User: The target is a putative peroxiredoxin from an unclassified Hydrogenobaculum.

Target sequence: MNILIVVTSNPFSKDFDSVYKLSKALVGKADVTIFLSGNGTYWLSYDMTKQFLDIGVKIIYCAHSARQRGIEESIKSQNFISSSSYDMFRKISEFDKVINFN

Starting nanobody, numbered sequentially like the target: EVQLVESGGGLVQPGGSLRLSCAASGRSLSEFNTGWFRQAPGQEREFVALIGGSDGIIDYSDSAKGRFTISRDNAKNTVYLQMNSLKPEDTGVYFCAAETYDGGLSVYWGQGTQVTVSS

Advisor: Every structure and binding outcome here is computed rather than measured, with each verdict resting on how a predicted interface is rated.

User: What does T34S+E99R do to the nanobody?

Advisor: Predicted affinity decreases sharply, so the starting design remains the baseline. Ser34 in CDR1 grazes the target's Phe89 as threonine did, and Arg99 in CDR3 lies against it as glutamate did. Elsewhere, the binder's Asn33 loses its hydrogen bond to target Ser85, and its Phe47 and Tyr101 lose aromatic packing. Arginine's length or charge may disturb its neighbours.

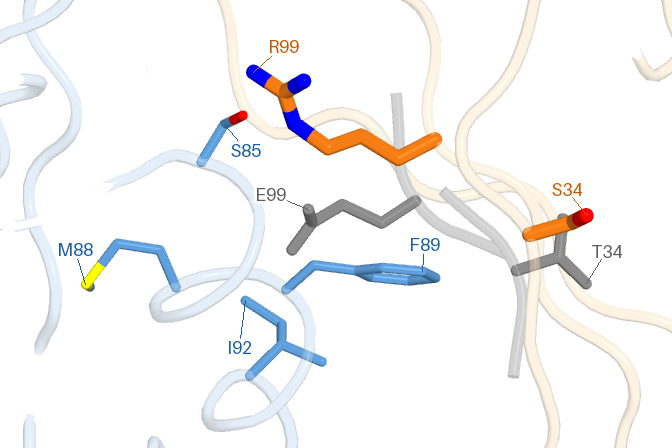
E99R and T34S near target Ser85, Met88, Phe89 and Ile92, with old side chains gray, new ones orange and target residues blue. Each close-up shows one of several predicted models, with close polar atoms joined by dashes; a bond that most other predictions lack is treated as absent in the text.

User: What about N33I+D102E?

Advisor: Predicted affinity increases, and this becomes the baseline. Ile33 gives up asparagine's hydrogen bond but packs against Ser85, Tyr86 and now Phe89 on a target helix, plausibly a better match for those rings. Binder position 102 has no steady contact either way, though nearby Gly104 gains a backbone hydrogen bond to target Asn102. Either replacement could contribute.

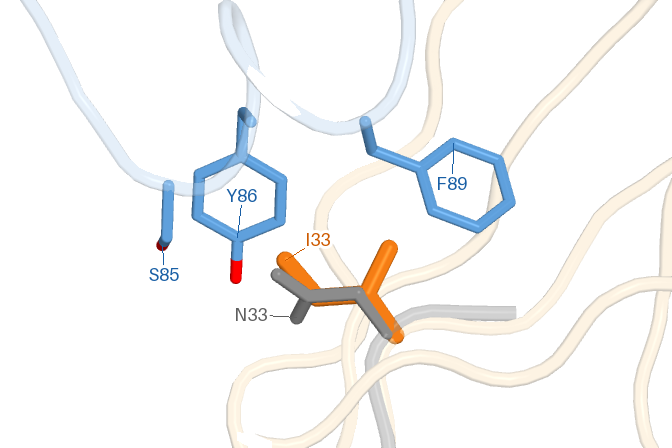
N33I beside target Ser85, Tyr86 and Phe89.

User: How does I33L+G52A+D55L fare?

Advisor: It brings a large decrease in predicted affinity and is dropped. Leu33 keeps isoleucine's partners, and Ala52 in CDR2 touches target Tyr86 more than glycine did. However, Leu55 cannot make aspartate's hydrogen bond to that tyrosine, and the binder's Leu50 and Tyr101 lose packing. The lost bond or crowding around Tyr86 may be responsible.

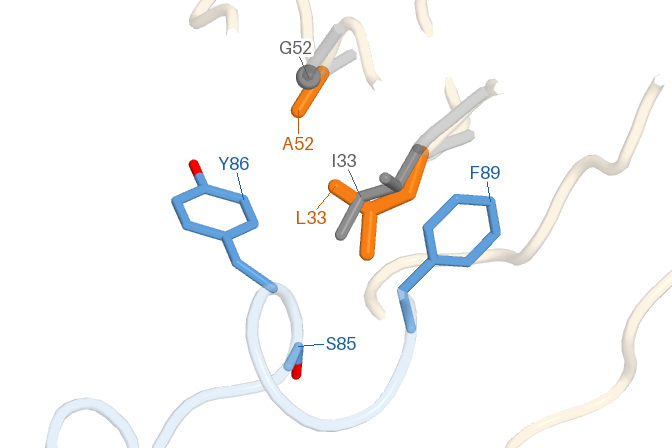
I33L and G52A with target Ser85, Tyr86 and Phe89.

User: And G52R+L105P?

Advisor: Predicted affinity decreases steeply, leaving the baseline in place. Arg52 packs on and hydrogen-bonds to target Tyr86, but binder Asp55 loses its own bond there. In CDR3, Leu105 lay against the target's Val6 and Val98 and made a backbone hydrogen bond to its Asn100. Proline keeps only the Val6 contact, and its missing amide hydrogen may explain the lost bond.

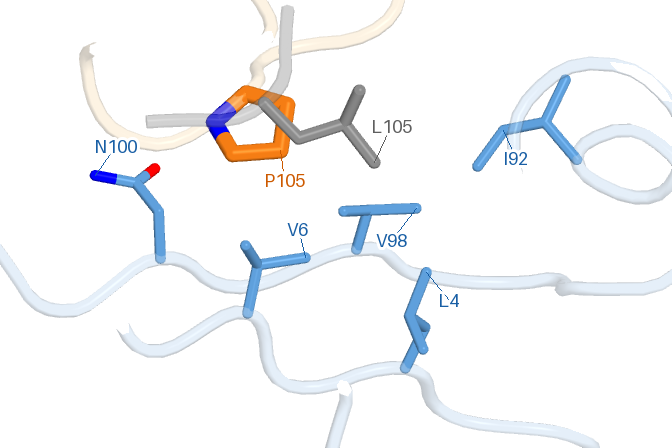
L105P among target Val6, Ile92, Val98 and Asn100.

User: What happens with G52I+E99Y+L105T?

Advisor: This variant is set aside, with a large decrease in predicted affinity. Ile52 presses on target Tyr86, which loses its contacts with the binder's Ile33 and Asp55, suggesting little room beyond a glycine. Tyr99 adds packing on target Met88, but the smaller, polar Thr105 leaves both target valines and only brushes Asn100.

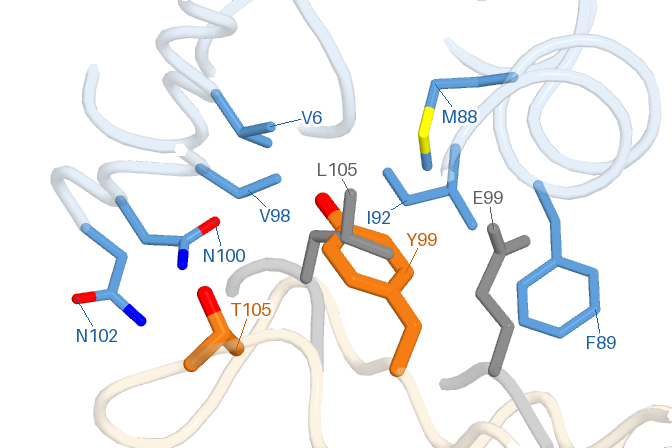
E99Y and L105T near target Val6, Met88, Phe89, Val98 and Asn100.

User: What comes of I33L+G35S+D59A?

Advisor: Predicted affinity decreases greatly, so the baseline stays. The complex cannot be placed reliably, leaving the new contacts unknown. Alanine removes the charge behind Asp59's salt bridge with target Arg90, and serine adds bulk where binder Gly35 skimmed target Phe89. Either might matter, as might Leu33.

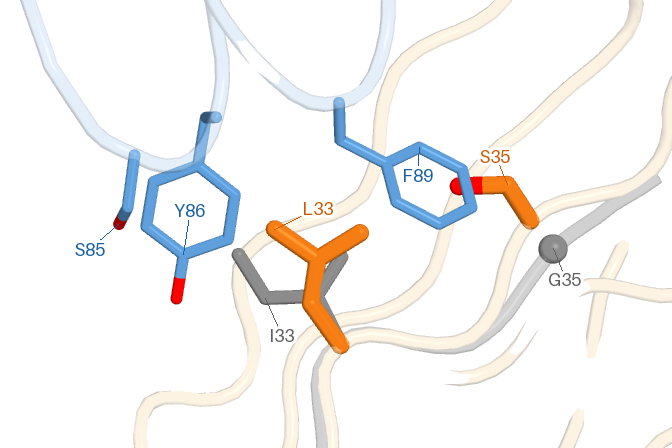
I33L and G35S laid onto the baseline's pose, beside target Ser85, Tyr86 and Phe89.

User: And G35L+G104L?

Advisor: The decrease in predicted affinity is large, and neither is kept. Again, no dependable binding arrangement emerges. Binder Gly35 sat by target Phe89, while Gly104 bonded through its backbone to target Asn102. Leucines may be too bulky there, or disfavor backbone shapes that glycine allows.

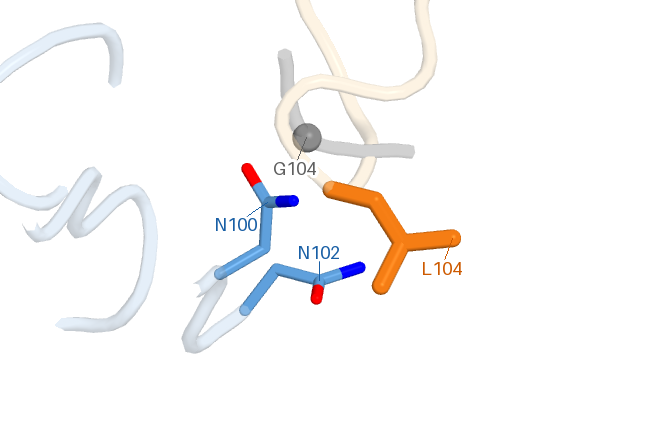
G104L near target Asn100 and Asn102.

User: What does S30T+Y101F do?

Advisor: With these, predicted affinity increases, giving a new baseline. Binder position 30 makes no steady contact before or after. Phe101 keeps tyrosine's packing on the target's Val6, Phe35 and Ser85 and adds Met88, while binder Glu99 gains a hydrogen bond to the backbone of target Phe89. Removing a hydroxyl from this largely nonpolar pocket is the likelier cause, though it is not isolated.

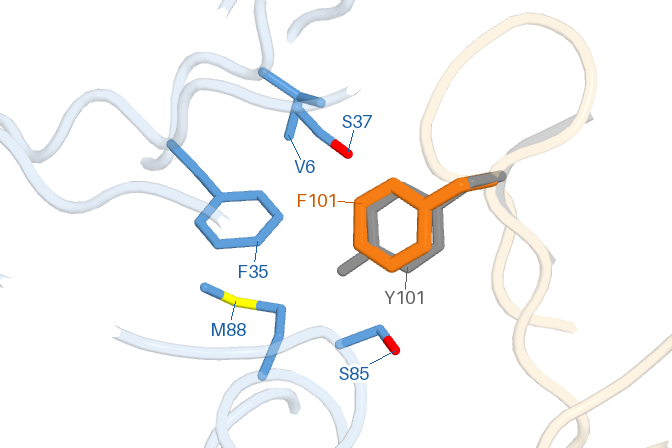
Y101F among target Val6, Phe35, Ser37, Ser85 and Met88.

User: How about L50Y+D55I+D59W in CDR2?

Advisor: Predicted affinity decreases heavily, and the variant is discarded. Tyr50 extends leucine's packing on target Tyr86 and Phe89 to Arg90. But Ile55 forfeits the hydrogen bond to Tyr86, and Trp59 merely leans on Arg90 where aspartate formed a salt bridge. Added bulk seems a poor substitute for these polar pairings.

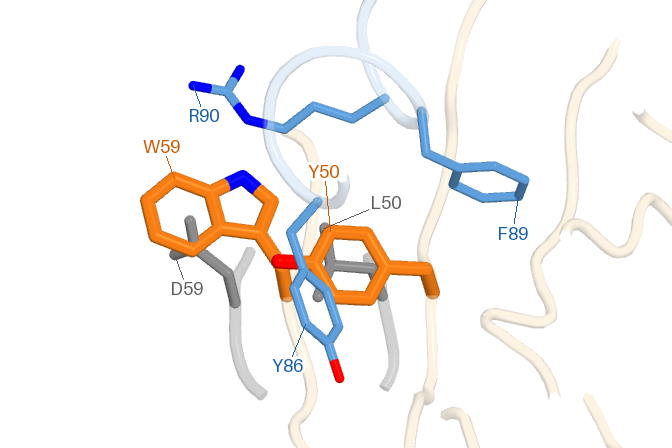
L50Y and D59W beside target Tyr86, Phe89 and Arg90.

User: What about I33L+D55N+I57M?

Advisor: The baseline holds, because predicted affinity decreases. Leu33 touches the same helix residues as before, Asn55 still hydrogen-bonds to target Tyr86, and Met57 packs on it as isoleucine did. Only binder Glu99's bond to the target backbone disappears, so the contacts explain little.

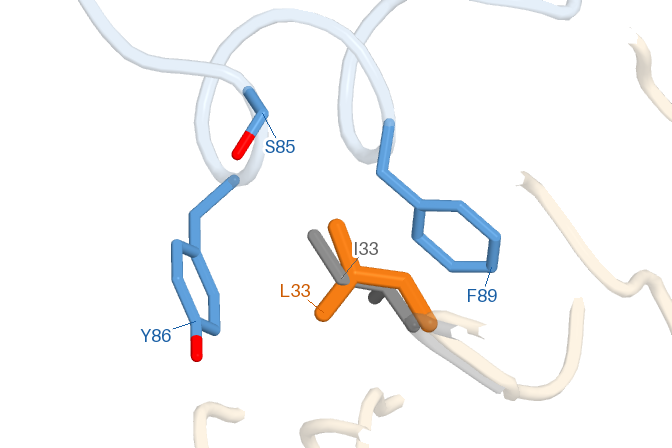
I33L against target Ser85, Tyr86 and Phe89.

User: And G103Y+G104L in CDR3?

Advisor: Predicted affinity decreases, so both glycines stay. Tyr103 retains the backbone bond to target Asn102 and adds one to Thr8, while Leu104 packs on target Asn100, which glycine hardly reached. Meanwhile, binder Phe101 loses target Ser85 and Leu105 loses target Val98, suggesting that the larger side chains shift the loop.

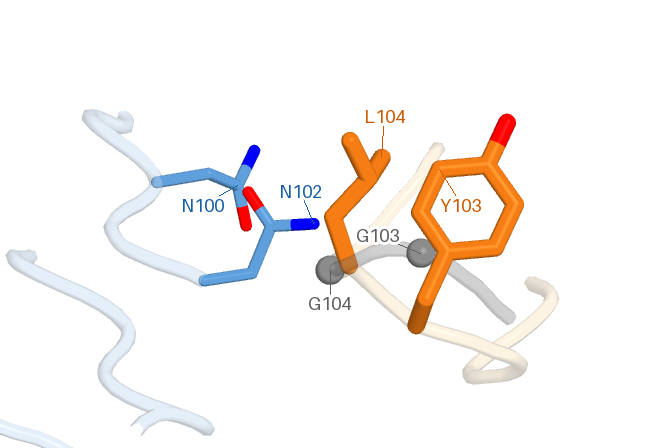
G103Y and G104L near target Asn100 and Asn102.

User: What is the result of G35S+G104Y?

Advisor: A large decrease in predicted affinity rules it out. Tyr104 gains packing on target Asn100, but Ser35 loses glycine's faint contact with target Phe89. The binder's framework residues Phe37 and Phe47 also part from that ring. Contacts gained elsewhere apparently cannot offset a poorer fit around it.

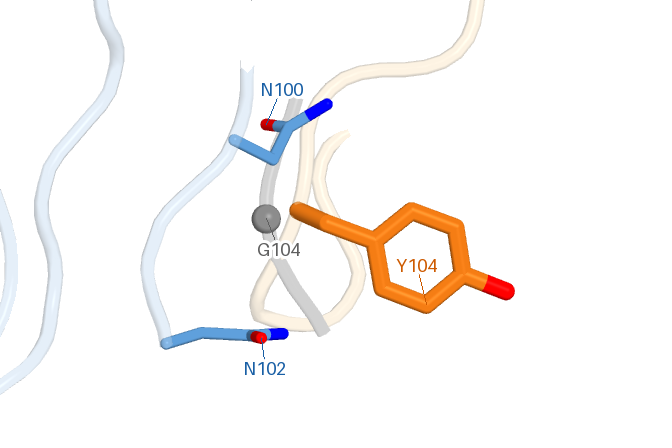
G104Y beside target Asn100 and Asn102.

User: How does I57R+F101W compare?

Advisor: Predicted affinity is essentially unchanged, and the baseline is retained. Arg57 packs on target Tyr86 as isoleucine did, and Trp101 meets the same pocket residues as phenylalanine. Both sites appear tolerant, although opposing effects could cancel.

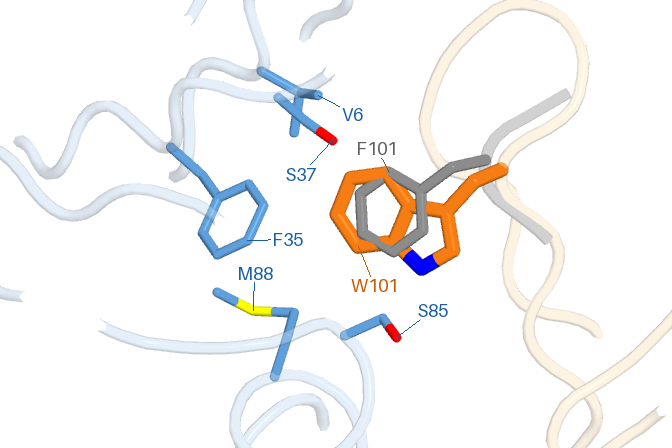
F101W among target Val6, Phe35, Ser37, Ser85 and Met88.

User: And I33V+F101V?

Advisor: Here predicted affinity decreases, and neither valine is adopted. Val33 keeps target Tyr86 and Phe89 but misses Ser85. Val101 only grazes Ser85, losing the target's Val6, Phe35 and Met88. It is probably too short to fill the pocket.

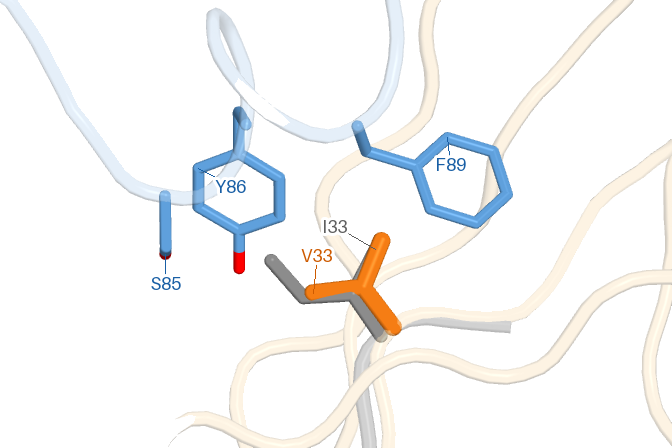
I33V next to target Ser85, Tyr86 and Phe89.

User: What does E99A+T100N+V107G do?

Advisor: Predicted affinity increases, making this the baseline. Ala99 loses glutamate's hydrogen bond but still packs on target Phe89. Binder position 100 remains without steady contact, and Gly107 gives up valine's packing on target Ile92. Binder Phe101 now reaches both Phe89 and Ile92, so the smaller neighbours may let it settle closer, despite some lost backbone bonds. In this model, binder Glu102 also forms a salt bridge with target Arg69.

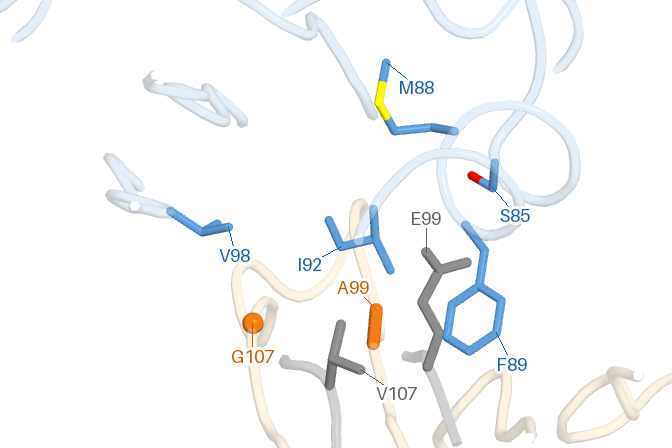
E99A and V107G near target Met88, Phe89, Ile92 and Val98.

User: What about I33N+F101Y+S106R?

Advisor: Predicted affinity decreases substantially, so none carries forward. Asn33 loses packing on target Ser85. Tyr101 hydrogen-bonds to the target helix's backbone but gives up the nonpolar pocket. Arg106 loses serine's backbone bond to target Asn100, and binder Glu102 parts from target Ser37, Gly38 and Arg69. CDR3 appears to be reseated less favorably.

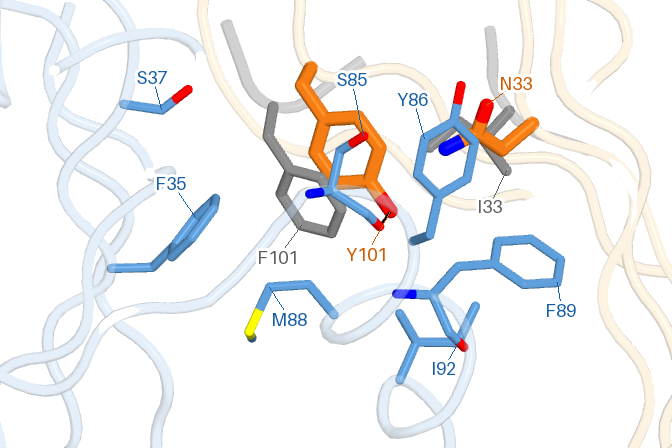
F101Y and I33N with target Phe35, Ser85, Tyr86, Met88, Phe89 and Ile92.

User: And G104Q+S106Q?

Advisor: The baseline stands, as predicted affinity decreases by a wide margin. Gln104 touches the target as faintly as glycine did, and Gln106 loses the backbone bond to target Asn100. Binder Glu102 again loses its partners, including the salt bridge. This stretch may need small residues to hold its shape.

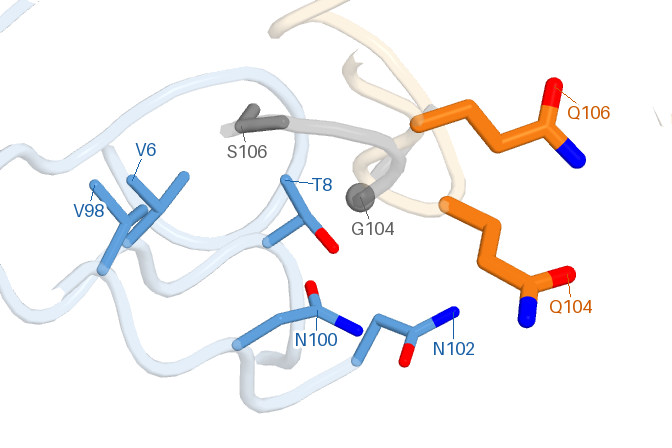
G104Q and S106Q near target Thr8, Val98, Asn100 and Asn102.

User: How does I33N+G107A fare?

Advisor: It produces a large decrease in predicted affinity and is not kept. Asn33 hydrogen-bonds to target Ser85 and still touches Tyr86 and Phe89, while Ala107 loses glycine's light contact with target Val98. Binder Phe101 slips away from target Val6 and Phe89. The new hydrogen bonds seem not to repay that packing, but which replacement costs more is unclear.

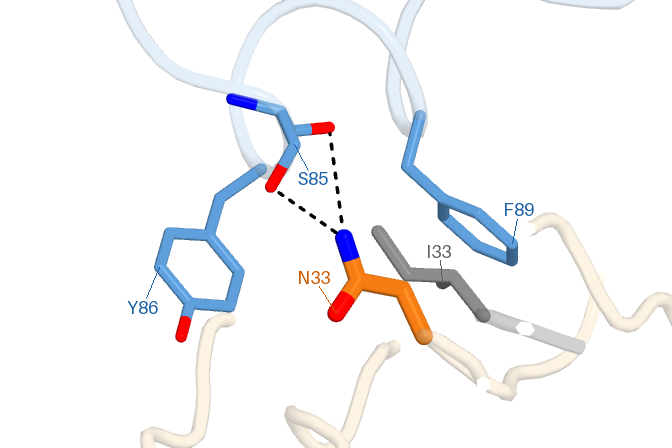
I33N beside target Ser85, Tyr86 and Phe89.

User: Which design is best overall?

Advisor: The one carrying S30T+N33I+E99A+T100N+Y101F+D102E+V107G. Its modelled interface is confident, and its predicted affinity is far above the starting design's.

Final sequence: EVQLVESGGGLVQPGGSLRLSCAASGRSLTEFITGWFRQAPGQEREFVALIGGSDGIIDYSDSAKGRFTISRDNAKNTVYLQMNSLKPEDTGVYFCAAANFEGGLSGYWGQGTQVTVSS

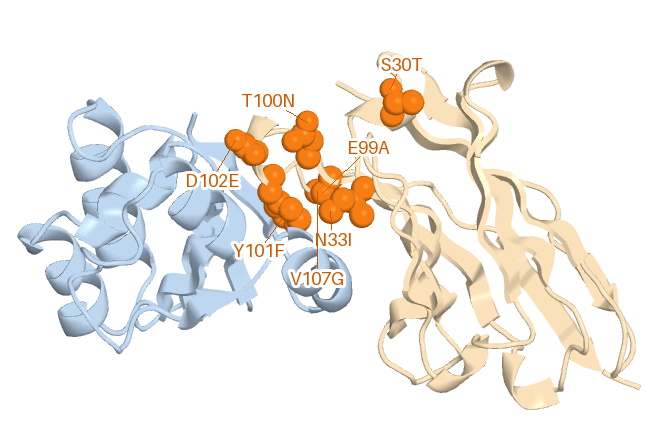
The whole final complex, with the target pale blue, the binder pale orange and side chains that differ from the start as orange spheres.

User: What does this target want from a binder?

Advisor: The predictions favor close nonpolar packing around the target helix bearing Tyr86, Phe89 and Ile92. On the binder, that means isoleucine at 33, support from Phe37, Leu50 and Trp109, and an aromatic at 101, phenylalanine or possibly tryptophan, reaching target Val6, Phe35 and Met88. Small residues at 99 and 107 appear to make room for it.

They also favor polar anchors: binder Asp55 with target Tyr86, Asp59 with target Arg90, Glu102 with target Arg69, and Ser106's backbone with target Asn100.

They disfavor enlarging binder glycines 35, 52 and 104, swapping those aspartates for nonpolar residues, placing proline or threonine at 105, and lengthening Ser106. Because every variant combines replacements, these single-position preferences remain inferences.